# Mutating a nanobody against a uroporphyrinogen III synthase domain protein

The starting design is a 121-residue nanobody modelled against a tetrapyrrole biosynthesis uroporphyrinogen III synthase domain-containing protein from Taylorella asinigenitalis. Every structure and binding effect described here is predicted by computation, not measured.

Target sequence: MPALKIMPLIPPQDILSLDLISSLQYIFFVSKNAVAIFFKNFEKYAKALPTQIKFLCVGPGTASEIRKYSAADAEIIFPENDVHDSYSLYLKIHKLVRPNSKILIVKGEGGREFFKTAMSKDGHEIYELEIYKRLSKDYSGQEMLIFSNLDSQDDLAILFTSPDGIRGLMPQLEKYCEPELLKRTLYLILHENHRDLLPNKKCEIVSLEANIIHAKLASIFEPMKYNIKH

Starting nanobody: QVQLQESGGGLVQPGGSLRLSCAASGFTFDDYTDYWVRQAPEKGLEWVSTIEGNGGTTYYADSVKGRFTVSRDNAKNTLYLQMNSLKPEDAAQYYCAKLIYLSGGTSLYYRGQGTQVTVSS

Backbone model:
């Protein structure tokens, strides 16, 4: 089973006040990675947690990670069965949580909305902190730095040989790169079916025959040349 | 800061020679494929030559075989095109380009601003 790659996000500005953090009744860590990153990279928030904060997670692995950073008598609540998801957590706790509680969810970017929606419907105040993303492809931080070094005026084309490359790279580019660069970029794909993964982008379909690729790459810049206005 | 800078263009007589250079900055040389392309007036872009990063395998368009030689100096991060026996039809804006390989079969194609070659009759 291939291991998922985790890329920490750029540490946020102080987007949640320390007063809010100190007023929480529950903190829900969706994964081991959420625990490790929170306590290692968000120490100011970790130190602001109330001493009687209750920890929520979906399974014993994450609970074990929380125990590394929490007081020995800290309450850690998770489903004890083999189903380790947020629905099982909700079923365990929704009758036990005090009315109008303040709950922080520490999670990766995106993710499911079920727990937030259900607890909000039950009358709780739900806050989220997104502190990492999962990659469908192994793009290193050094590979991503190439894009941060590009001028917004550069002529750029990106060739994707698979839809997994698109799914892995594009969310990161959308988050971290200037929108004007991404609008000017030409995206090259191998199949018409992949066009749907690049909505509102300049796409062309190319073939990877060795003796033709060079001519195709040269001709592709003609559209970009005509689209660049001074 | 990634940059490609072409130089070495100019005016030359038919049968003459020029050497184009393309200085790269912000790149490593060991995972790139380098290209020379050109554009003549009233024509589209034309592929001229390729040199692969993994051992320097070279390829040439039929119109330039035997006359042009592509090479790379990794110590200087510089790509070269030696152009001999120049003909009027070789007059064009010459661009270097670099294909950067990323994980997952994804590639980034980056082109310089070009240098002008003029062949006077």
């Amino acid at each position: 089973m291939p291991a998922l790659k985790i890329m920490p996000l750029i540490p946020p500005q102080d987007i949640l006040s320390l007063d809010l953090i100190s007023s929480l009744q529950y903190i829900f860590f969706v994964s081991k990675n959420a625990v490790a990153i929170f306590f290692k990279n968000f120490e100011k928030y970790a130190k602001a947690l109330p001493t009687q904060i209750k920890f929520l997670c979906v399974g014993p692995g994450t609970a074990s990670e929380i125990r590394k950073y929490s007081a020995a008598d800290a309450e850690i609540i998770f489903p004890e069965n083999d189903v380790h998801d947020s629905y099982s957590l909700y079923l365990k706790i929704h009758k036990l949580v005090r009315p109008n509680s303040k709950i922080l969810i520490v999670k990766g970017e995106g993710g499911r909305e079920f727990f937030k929606t259900a607890m909000s419907k039950d009358g709780h105040e739900i806050y989220e902190l997104e502190i990492y993303k999962r990659l469908s492809k192994d793009y290193s931080g050094q590979e991503m730095l190439i894009f941060s070094n590009l001028d917004s005026q550069d002529d750029l084309a990106i060739l994707f040989t698979s839809p997994d490359g698109i799914r892995g790279l594009m969310p990161q580019l959308e988050k971290y790169c200037e929108p004007e660069l991404l609008k000017r970029t030409l995206y090259l794909i191998l199949h018409e079916n992949h066009r749907d993964l690049l909505p509102n982008k300049k796409c062309e379909i190319v073939s990877l025959e060795a003796n033709i690729i060079h001519a195709k790459l040269a001709s592709i810049f003609e559209p970009m040349k005509y689209n660049i206005k001074h | 800061q990634v940059q490609l800078q072409e130089s070495g263009g100019g005016l030359v007589q038919p049968g003459g020679s020029l050497r184009l250079s393309c200085a790269a900055s912000g790149f490593t040389f060991d995972d790139y494929t380098d290209y020379w392309v050109r554009q003549a007036p009233e024509k589209g872009l034309e592929w001229v030559s390729t040199i692969e990063g993994n051992g320097g395998t070279t390829y040439y368009a039929d119109s330039v075989k035997g006359r042009f030689t592509v090479s790379r100096d990794n110590a200087k991060n510089t790509l070269y095109l030696q152009m001999n026996s120049l003909k009027p039809e070789d007059a064009a804006q010459y661009y270097c380009a670099k294909l950067i390989y990323l994980s997952g079969g994804t590639s980034l194609y980056y082109r310089g601003q070009g240098t002008q070659v003029t062949v006077s009759s």

Numbering runs sequentially along each chain, without an antibody scheme. The binder's CDR3 loop lies along a target strand, pairing the backbones of Gly105, Ser107 and Tyr109 with target Thr161, Leu159 and Ala157. Elsewhere, binder Tyr35 rests on target His214, and binder Arg111 forms a salt bridge with target Asp155. Each variant is made from, and compared with, the best design so far, called the reference.

## Ser107Leu

Binder Ser107 meets target Leu159 through a backbone hydrogen bond. What happens when it becomes leucine?

The variant ranks worse and is dropped. It cannot be placed reliably on the target, so no contacts explain the result.

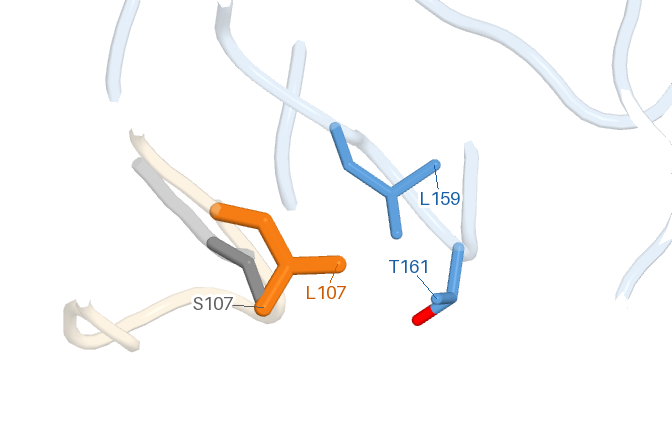
Ser107Leu laid onto the earlier pose near target Leu159 and Thr161, with the old side chain gray, the new one orange and target residues blue. The close-ups each come from a single predicted structure, whose polar contacts are dashed; a bond that most other predictions lack is treated as absent in the text.

## Leu102Asp

How does aspartate fare in place of binder Leu102, which lies against target Glu143 and Phe147?

It is predicted to destabilize the complex. No dependable pose emerges, but a negative charge probably sits poorly between a glutamate and an aromatic ring.

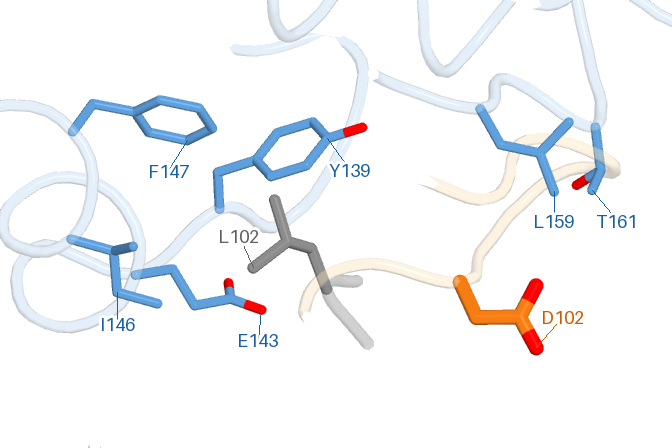
Leu102Asp laid onto the earlier pose near target Tyr139, Glu143 and Phe147.

## Leu108Ala

Binder Leu108 nestles among target Ile146, Phe147, Leu156 and Ile158. What does shortening it to alanine do?

The design ranks worse, and its position on the target is uncertain. A methyl group likely covers too little of this hydrophobic patch.

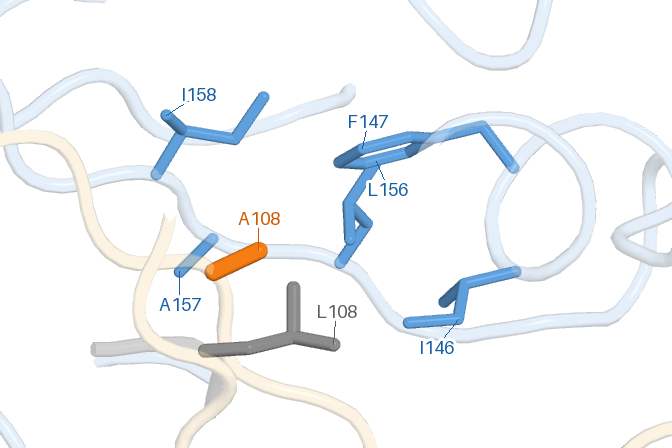
Leu108Ala among target Ile146, Phe147, Leu156 and Ile158.

## Leu102Ile

What if binder Leu102, against target Glu143 and Phe147, becomes its isomer isoleucine?

This ranks worse too, with no reliable pose, and the starting design remains the reference. Isoleucine branches closer to the backbone, so shape may matter here as well as hydrophobicity.

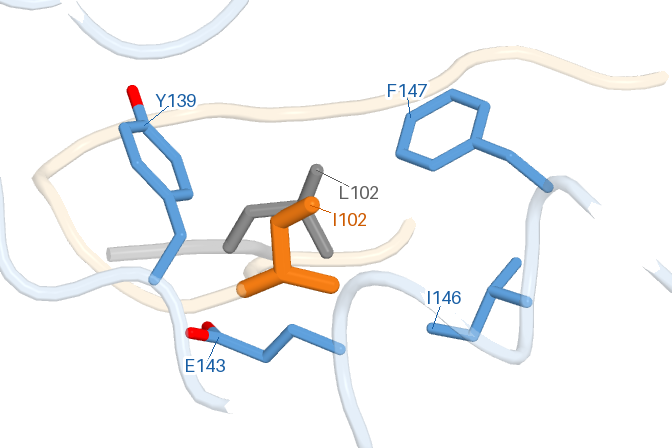
Leu102Ile laid onto the earlier pose beside target Glu143, Ile146 and Phe147.

## Ser107Ile + Tyr109Leu

Binder Ser107 pairs with target Leu159, while binder Tyr109 pairs with target Ala157 and leans on it and Phe221. How do isoleucine and leucine compare?

The pair ranks about level with the reference and is not kept. Both backbone bonds survive. Ile107 adds side-chain contact with target Leu159, Leu109 also reaches target Leu217, and binder Gln1 gains a hydrogen bond to target Asp151. These gains may offset the loss of the aromatic ring, though the mutations cannot be judged separately.

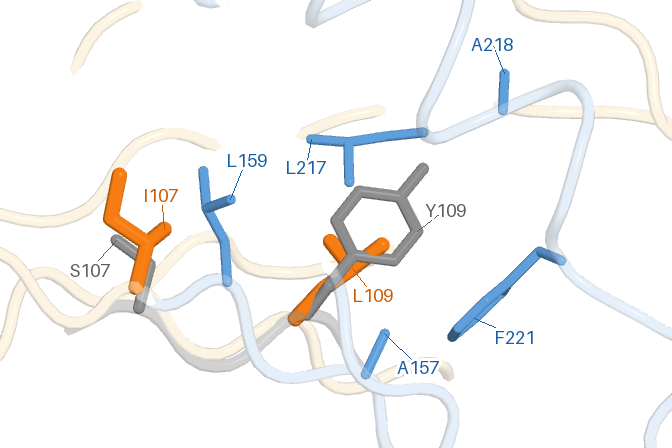
Ser107Ile + Tyr109Leu with target Ala157, Leu159, Leu217 and Phe221.

## Gly104Phe

Binder Gly104 only grazes target Lys137, Thr161 and Ser162. What follows from putting phenylalanine there?

The mutation is predicted to stabilize the complex greatly, and this variant becomes the reference. In a shifted pose, Phe104 settles against target Lys137, Asp138, Tyr139, Asp164 and Gly165, and its backbone hydrogen-bonds to Thr161. Binder Tyr110 also picks up target Leu156. The ring probably fills a hollow that glycine leaves empty.

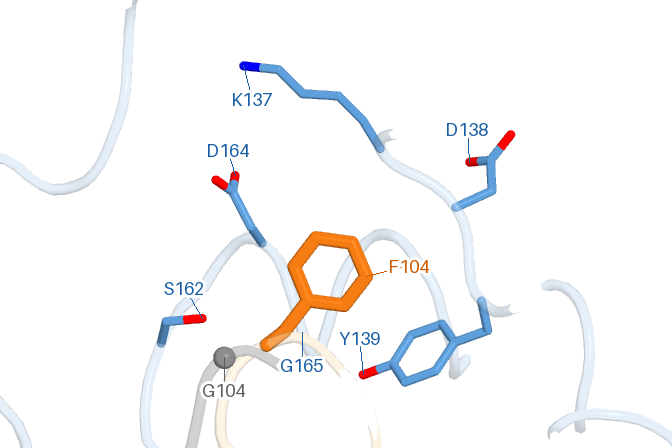
Gly104Phe among target Lys137, Tyr139 and Asp164, with the old binder laid onto the new pose.

## Asn54Ser + Ser107Arg

Binder Asn54, in CDR2, has no lasting target contact, and Ser107 holds the backbone of target Leu159. What comes of changing them to serine and arginine?

The variant ranks better, and both mutations carry forward. The pose moves, bringing binder Ala97 onto target Phe221. Arg107 keeps the backbone bond, lies along target Val83 and Leu159, and forms a salt bridge with target Asp85. Ser54 still makes no consistent contact, so arginine is the likelier contributor, although it is not tested alone.

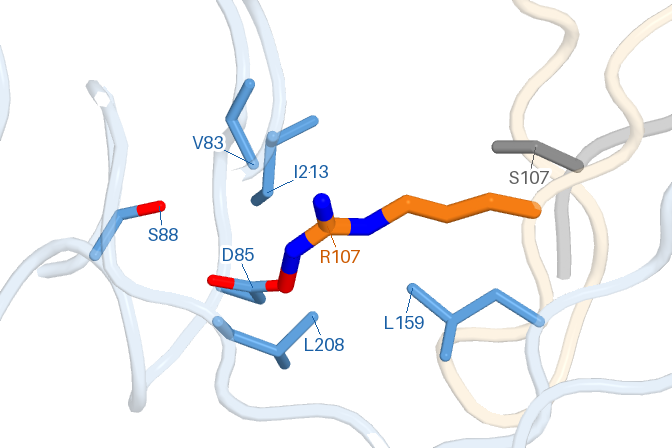
Ser107Arg with target Val83, Asp85 and Leu159.

## Glu52Gly + Tyr109Val

Binder Glu52, in CDR2, brushes target Asn81 and His214, while Tyr109 covers target Ala157 and Phe221. How does the design respond to glycine and valine there?

It ranks worse, so the reference stands. Gly52 has no stable contact, and Val109 keeps its backbone bond but packs against target Leu217 and Phe221. As the pose changes, binder Tyr110 loses target Leu156. Either the smaller side chain at 109 or a more flexible CDR2 could be responsible.

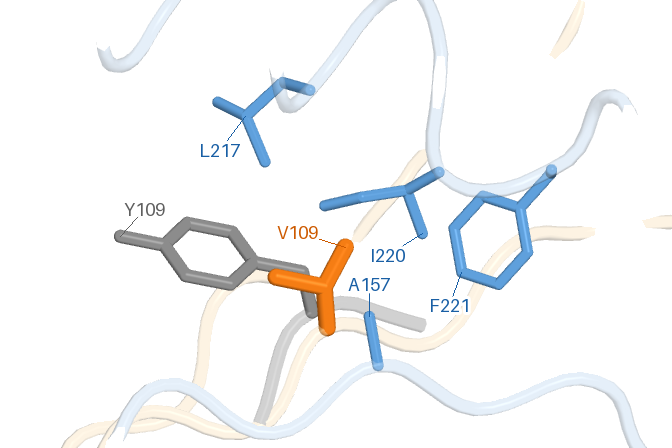
Tyr109Val near target Ala157, Leu217 and Phe221, with the old binder laid onto the new pose.

## Ala97Val + Ile100Val

Early in CDR3, binder Ala97 touches target Phe221 and Ile100 skims target Ile146. What does valine at both positions do?

Together they are predicted to stabilize the complex, giving a new reference. Val97 still meets Phe221, and Val100 stays at the fringe of Ile146. The larger side chain at 97 might fit more snugly, but the unchanged contacts do not explain the gain.

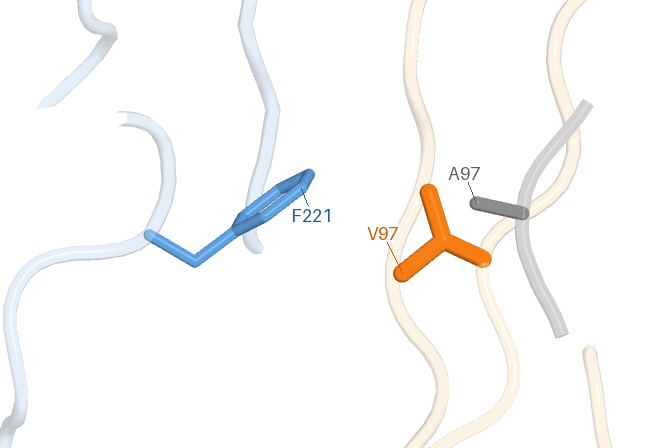
Ala97Val beside target Phe221.

## Phe104Asp

Binder Phe104 sits among target Lys137, Asp138, Tyr139, Asp164 and Gly165. How does aspartate do in these partly charged surroundings?

It ranks far worse. The pose shifts and Asp104 hardly reaches target Tyr139 and Gly165. Binder Thr106 loses target Tyr139 and binder Leu108 loses target Leu156, though binder Leu102 gains target Leu169. Lost ring packing is the likely cause, perhaps compounded by repulsion from the target's aspartates.

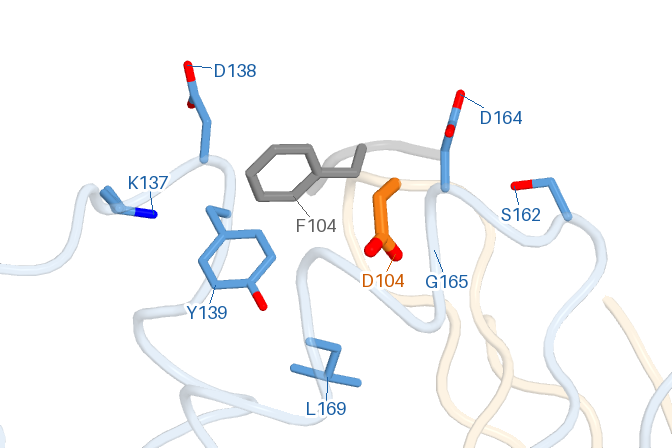
Phe104Asp with target Lys137, Asp138, Tyr139 and Asp164.

## Ser103Ala

Binder Ser103 rests on target Tyr139 and hydrogen-bonds to target Glu143 through both backbone and side chain. What if alanine replaces it?

Predicted stability is essentially unchanged, and the reference keeps serine. Ala103 retains the packing and the backbone bond, suggesting that the hydroxyl's bond adds little.

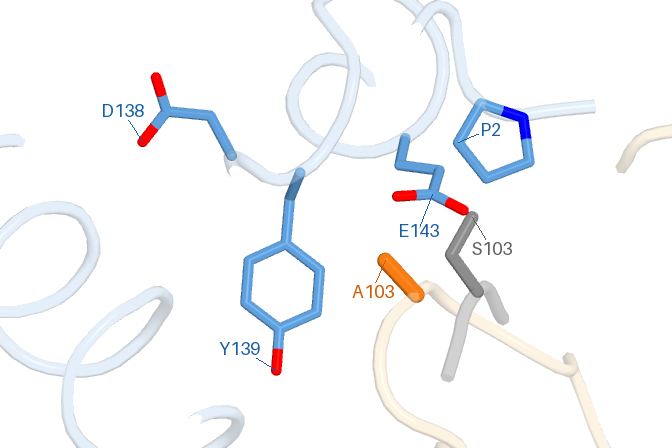
Ser103Ala near target Tyr139 and Glu143.

## Thr50Ser

Binder Thr50, in CDR2, makes glancing contact with target His214. Does serine change anything?

The variant ranks about the same and is not carried forward. Ser50 touches His214 just as lightly, so the missing methyl group seems unimportant.

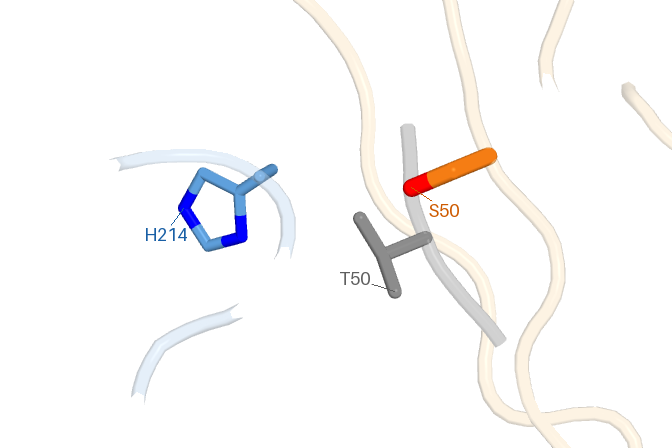
Thr50Ser beside target His214.

## Phe104Ser + Arg107Ser

Binder Phe104 occupies the hollow by target Tyr139. Arg107 pairs with and lies on target Leu159, though the current reference no longer shows its salt bridge. What happens when both become serine?

The change is predicted to destabilize the complex severely. Ser104 makes only faint contacts, Ser107 keeps just its backbone bond, and in the altered pose binder Arg111 leaves target Phe221. The other results at 104 suggest that the missing ring matters, but each mutation's share is unknown.

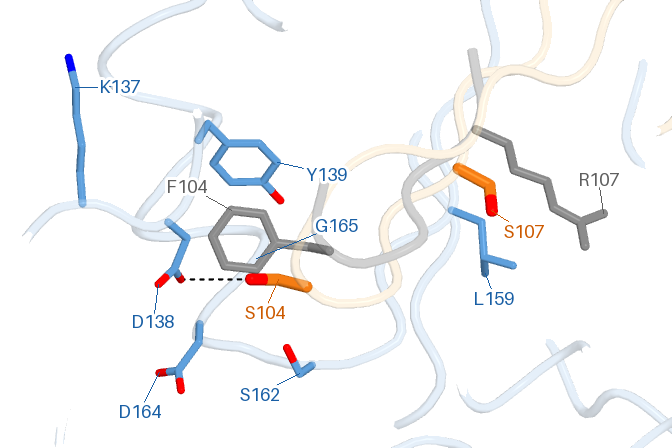
Phe104Ser + Arg107Ser with target Lys137, Tyr139, Leu159 and Asp164.

## Ser103Glu

What is the effect of glutamate in place of binder Ser103, which contacts target Tyr139 and Glu143?

This variant ranks far below the reference. The binder shifts, leaving Glu103 only marginally touching target Gly165. Binder Phe104 loses target Lys137 and Tyr139, and binder Thr106 loses its hydrogen bond to Tyr139. Since alanine is tolerated, the probable trouble is added bulk and a negative charge beside Glu143.

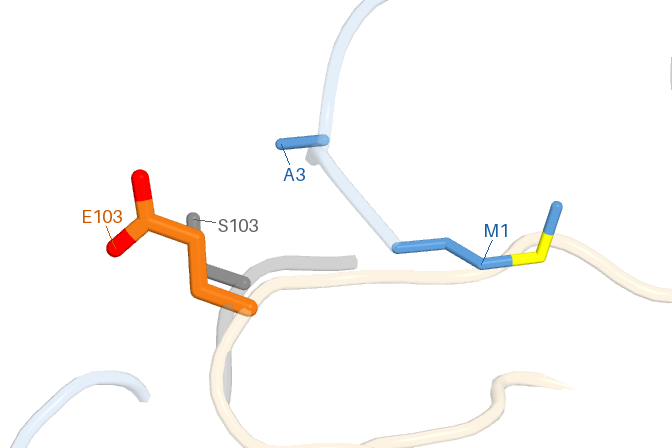
Ser103Glu with target Met1 and Ala3, the old binder laid onto the new pose.

## Phe104Gly + Leu108Ala

Binder Phe104 lies against target Tyr139 and its neighbours, and Leu108 against target Phe147, Leu156 and Ile158. Where does trimming them to glycine and alanine leave the design?

It ranks far worse and is set aside. Gly104 retains only the backbone bond to target Thr161, and Ala108 reaches only Phe147. Binder Tyr110 loses target Asp154, while binder Gln1 and Val100 gain contact with target Asn149 and Ile146, respectively. Each smaller residue is also disfavored in a single-mutation comparison, so both losses of packing probably contribute.

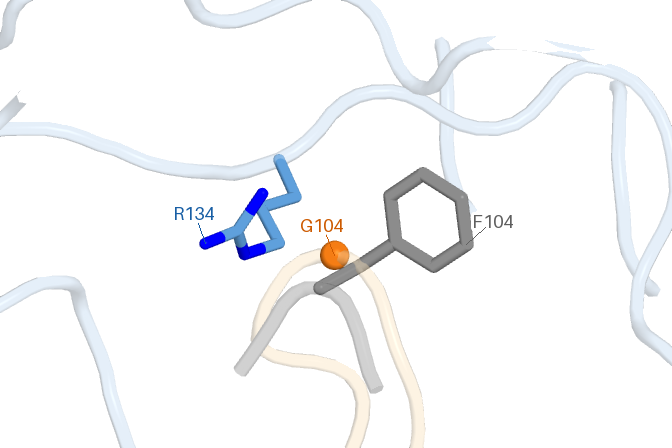
Phe104Gly with target Arg134, the old binder laid onto the new pose.

## Asn54Ser + Ala97Val + Ile100Val + Gly104Phe + Ser107Arg

The best design overall carries these mutations. It ranks far better than the start, and its interface is predicted with confidence.

Final nanobody: QVQLQESGGGLVQPGGSLRLSCAASGFTFDDYTDYWVRQAPEKGLEWVSTIEGSGGTTYYADSVKGRFTVSRDNAKNTLYLQMNSLKPEDAAQYYCVKLVYLSFGTRLYYRGQGTQVTVSS

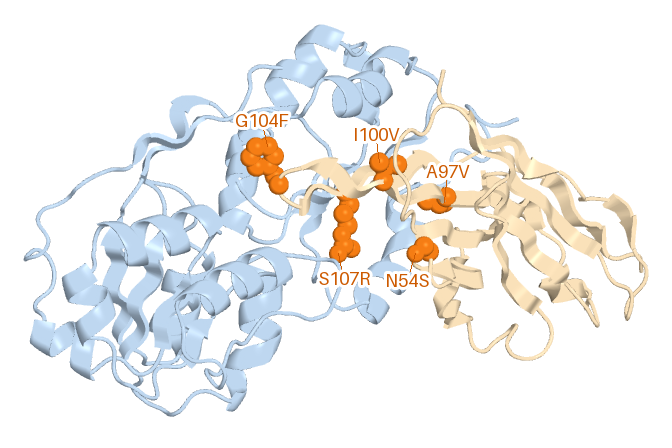
The whole final complex, with the target pale blue, the binder pale orange and side chains that differ from the start as orange spheres.

## What does this target want from a binder?

The predictions favor a CDR3 that pairs its backbone with target Ala157 and Leu159 and fills the surrounding surface with nonpolar side chains. The clearest preference is phenylalanine at binder position 104, beside target Tyr139. Leucine is favored at binder 102 and 108, around target Phe147, and a small residue, serine or alanine, at 103.

Arginine at binder 107, against target Leu159, and valine at 97 and tyrosine at 109, against target Phe221, belong to the best design, but their support comes only from combined mutations. The predictions disfavor shrinking binder 104 or 108, using isoleucine at 102 or leucine at 107, and placing an acidic residue at 102, 103 or 104, near the target's own Asp138, Glu143 and Asp164.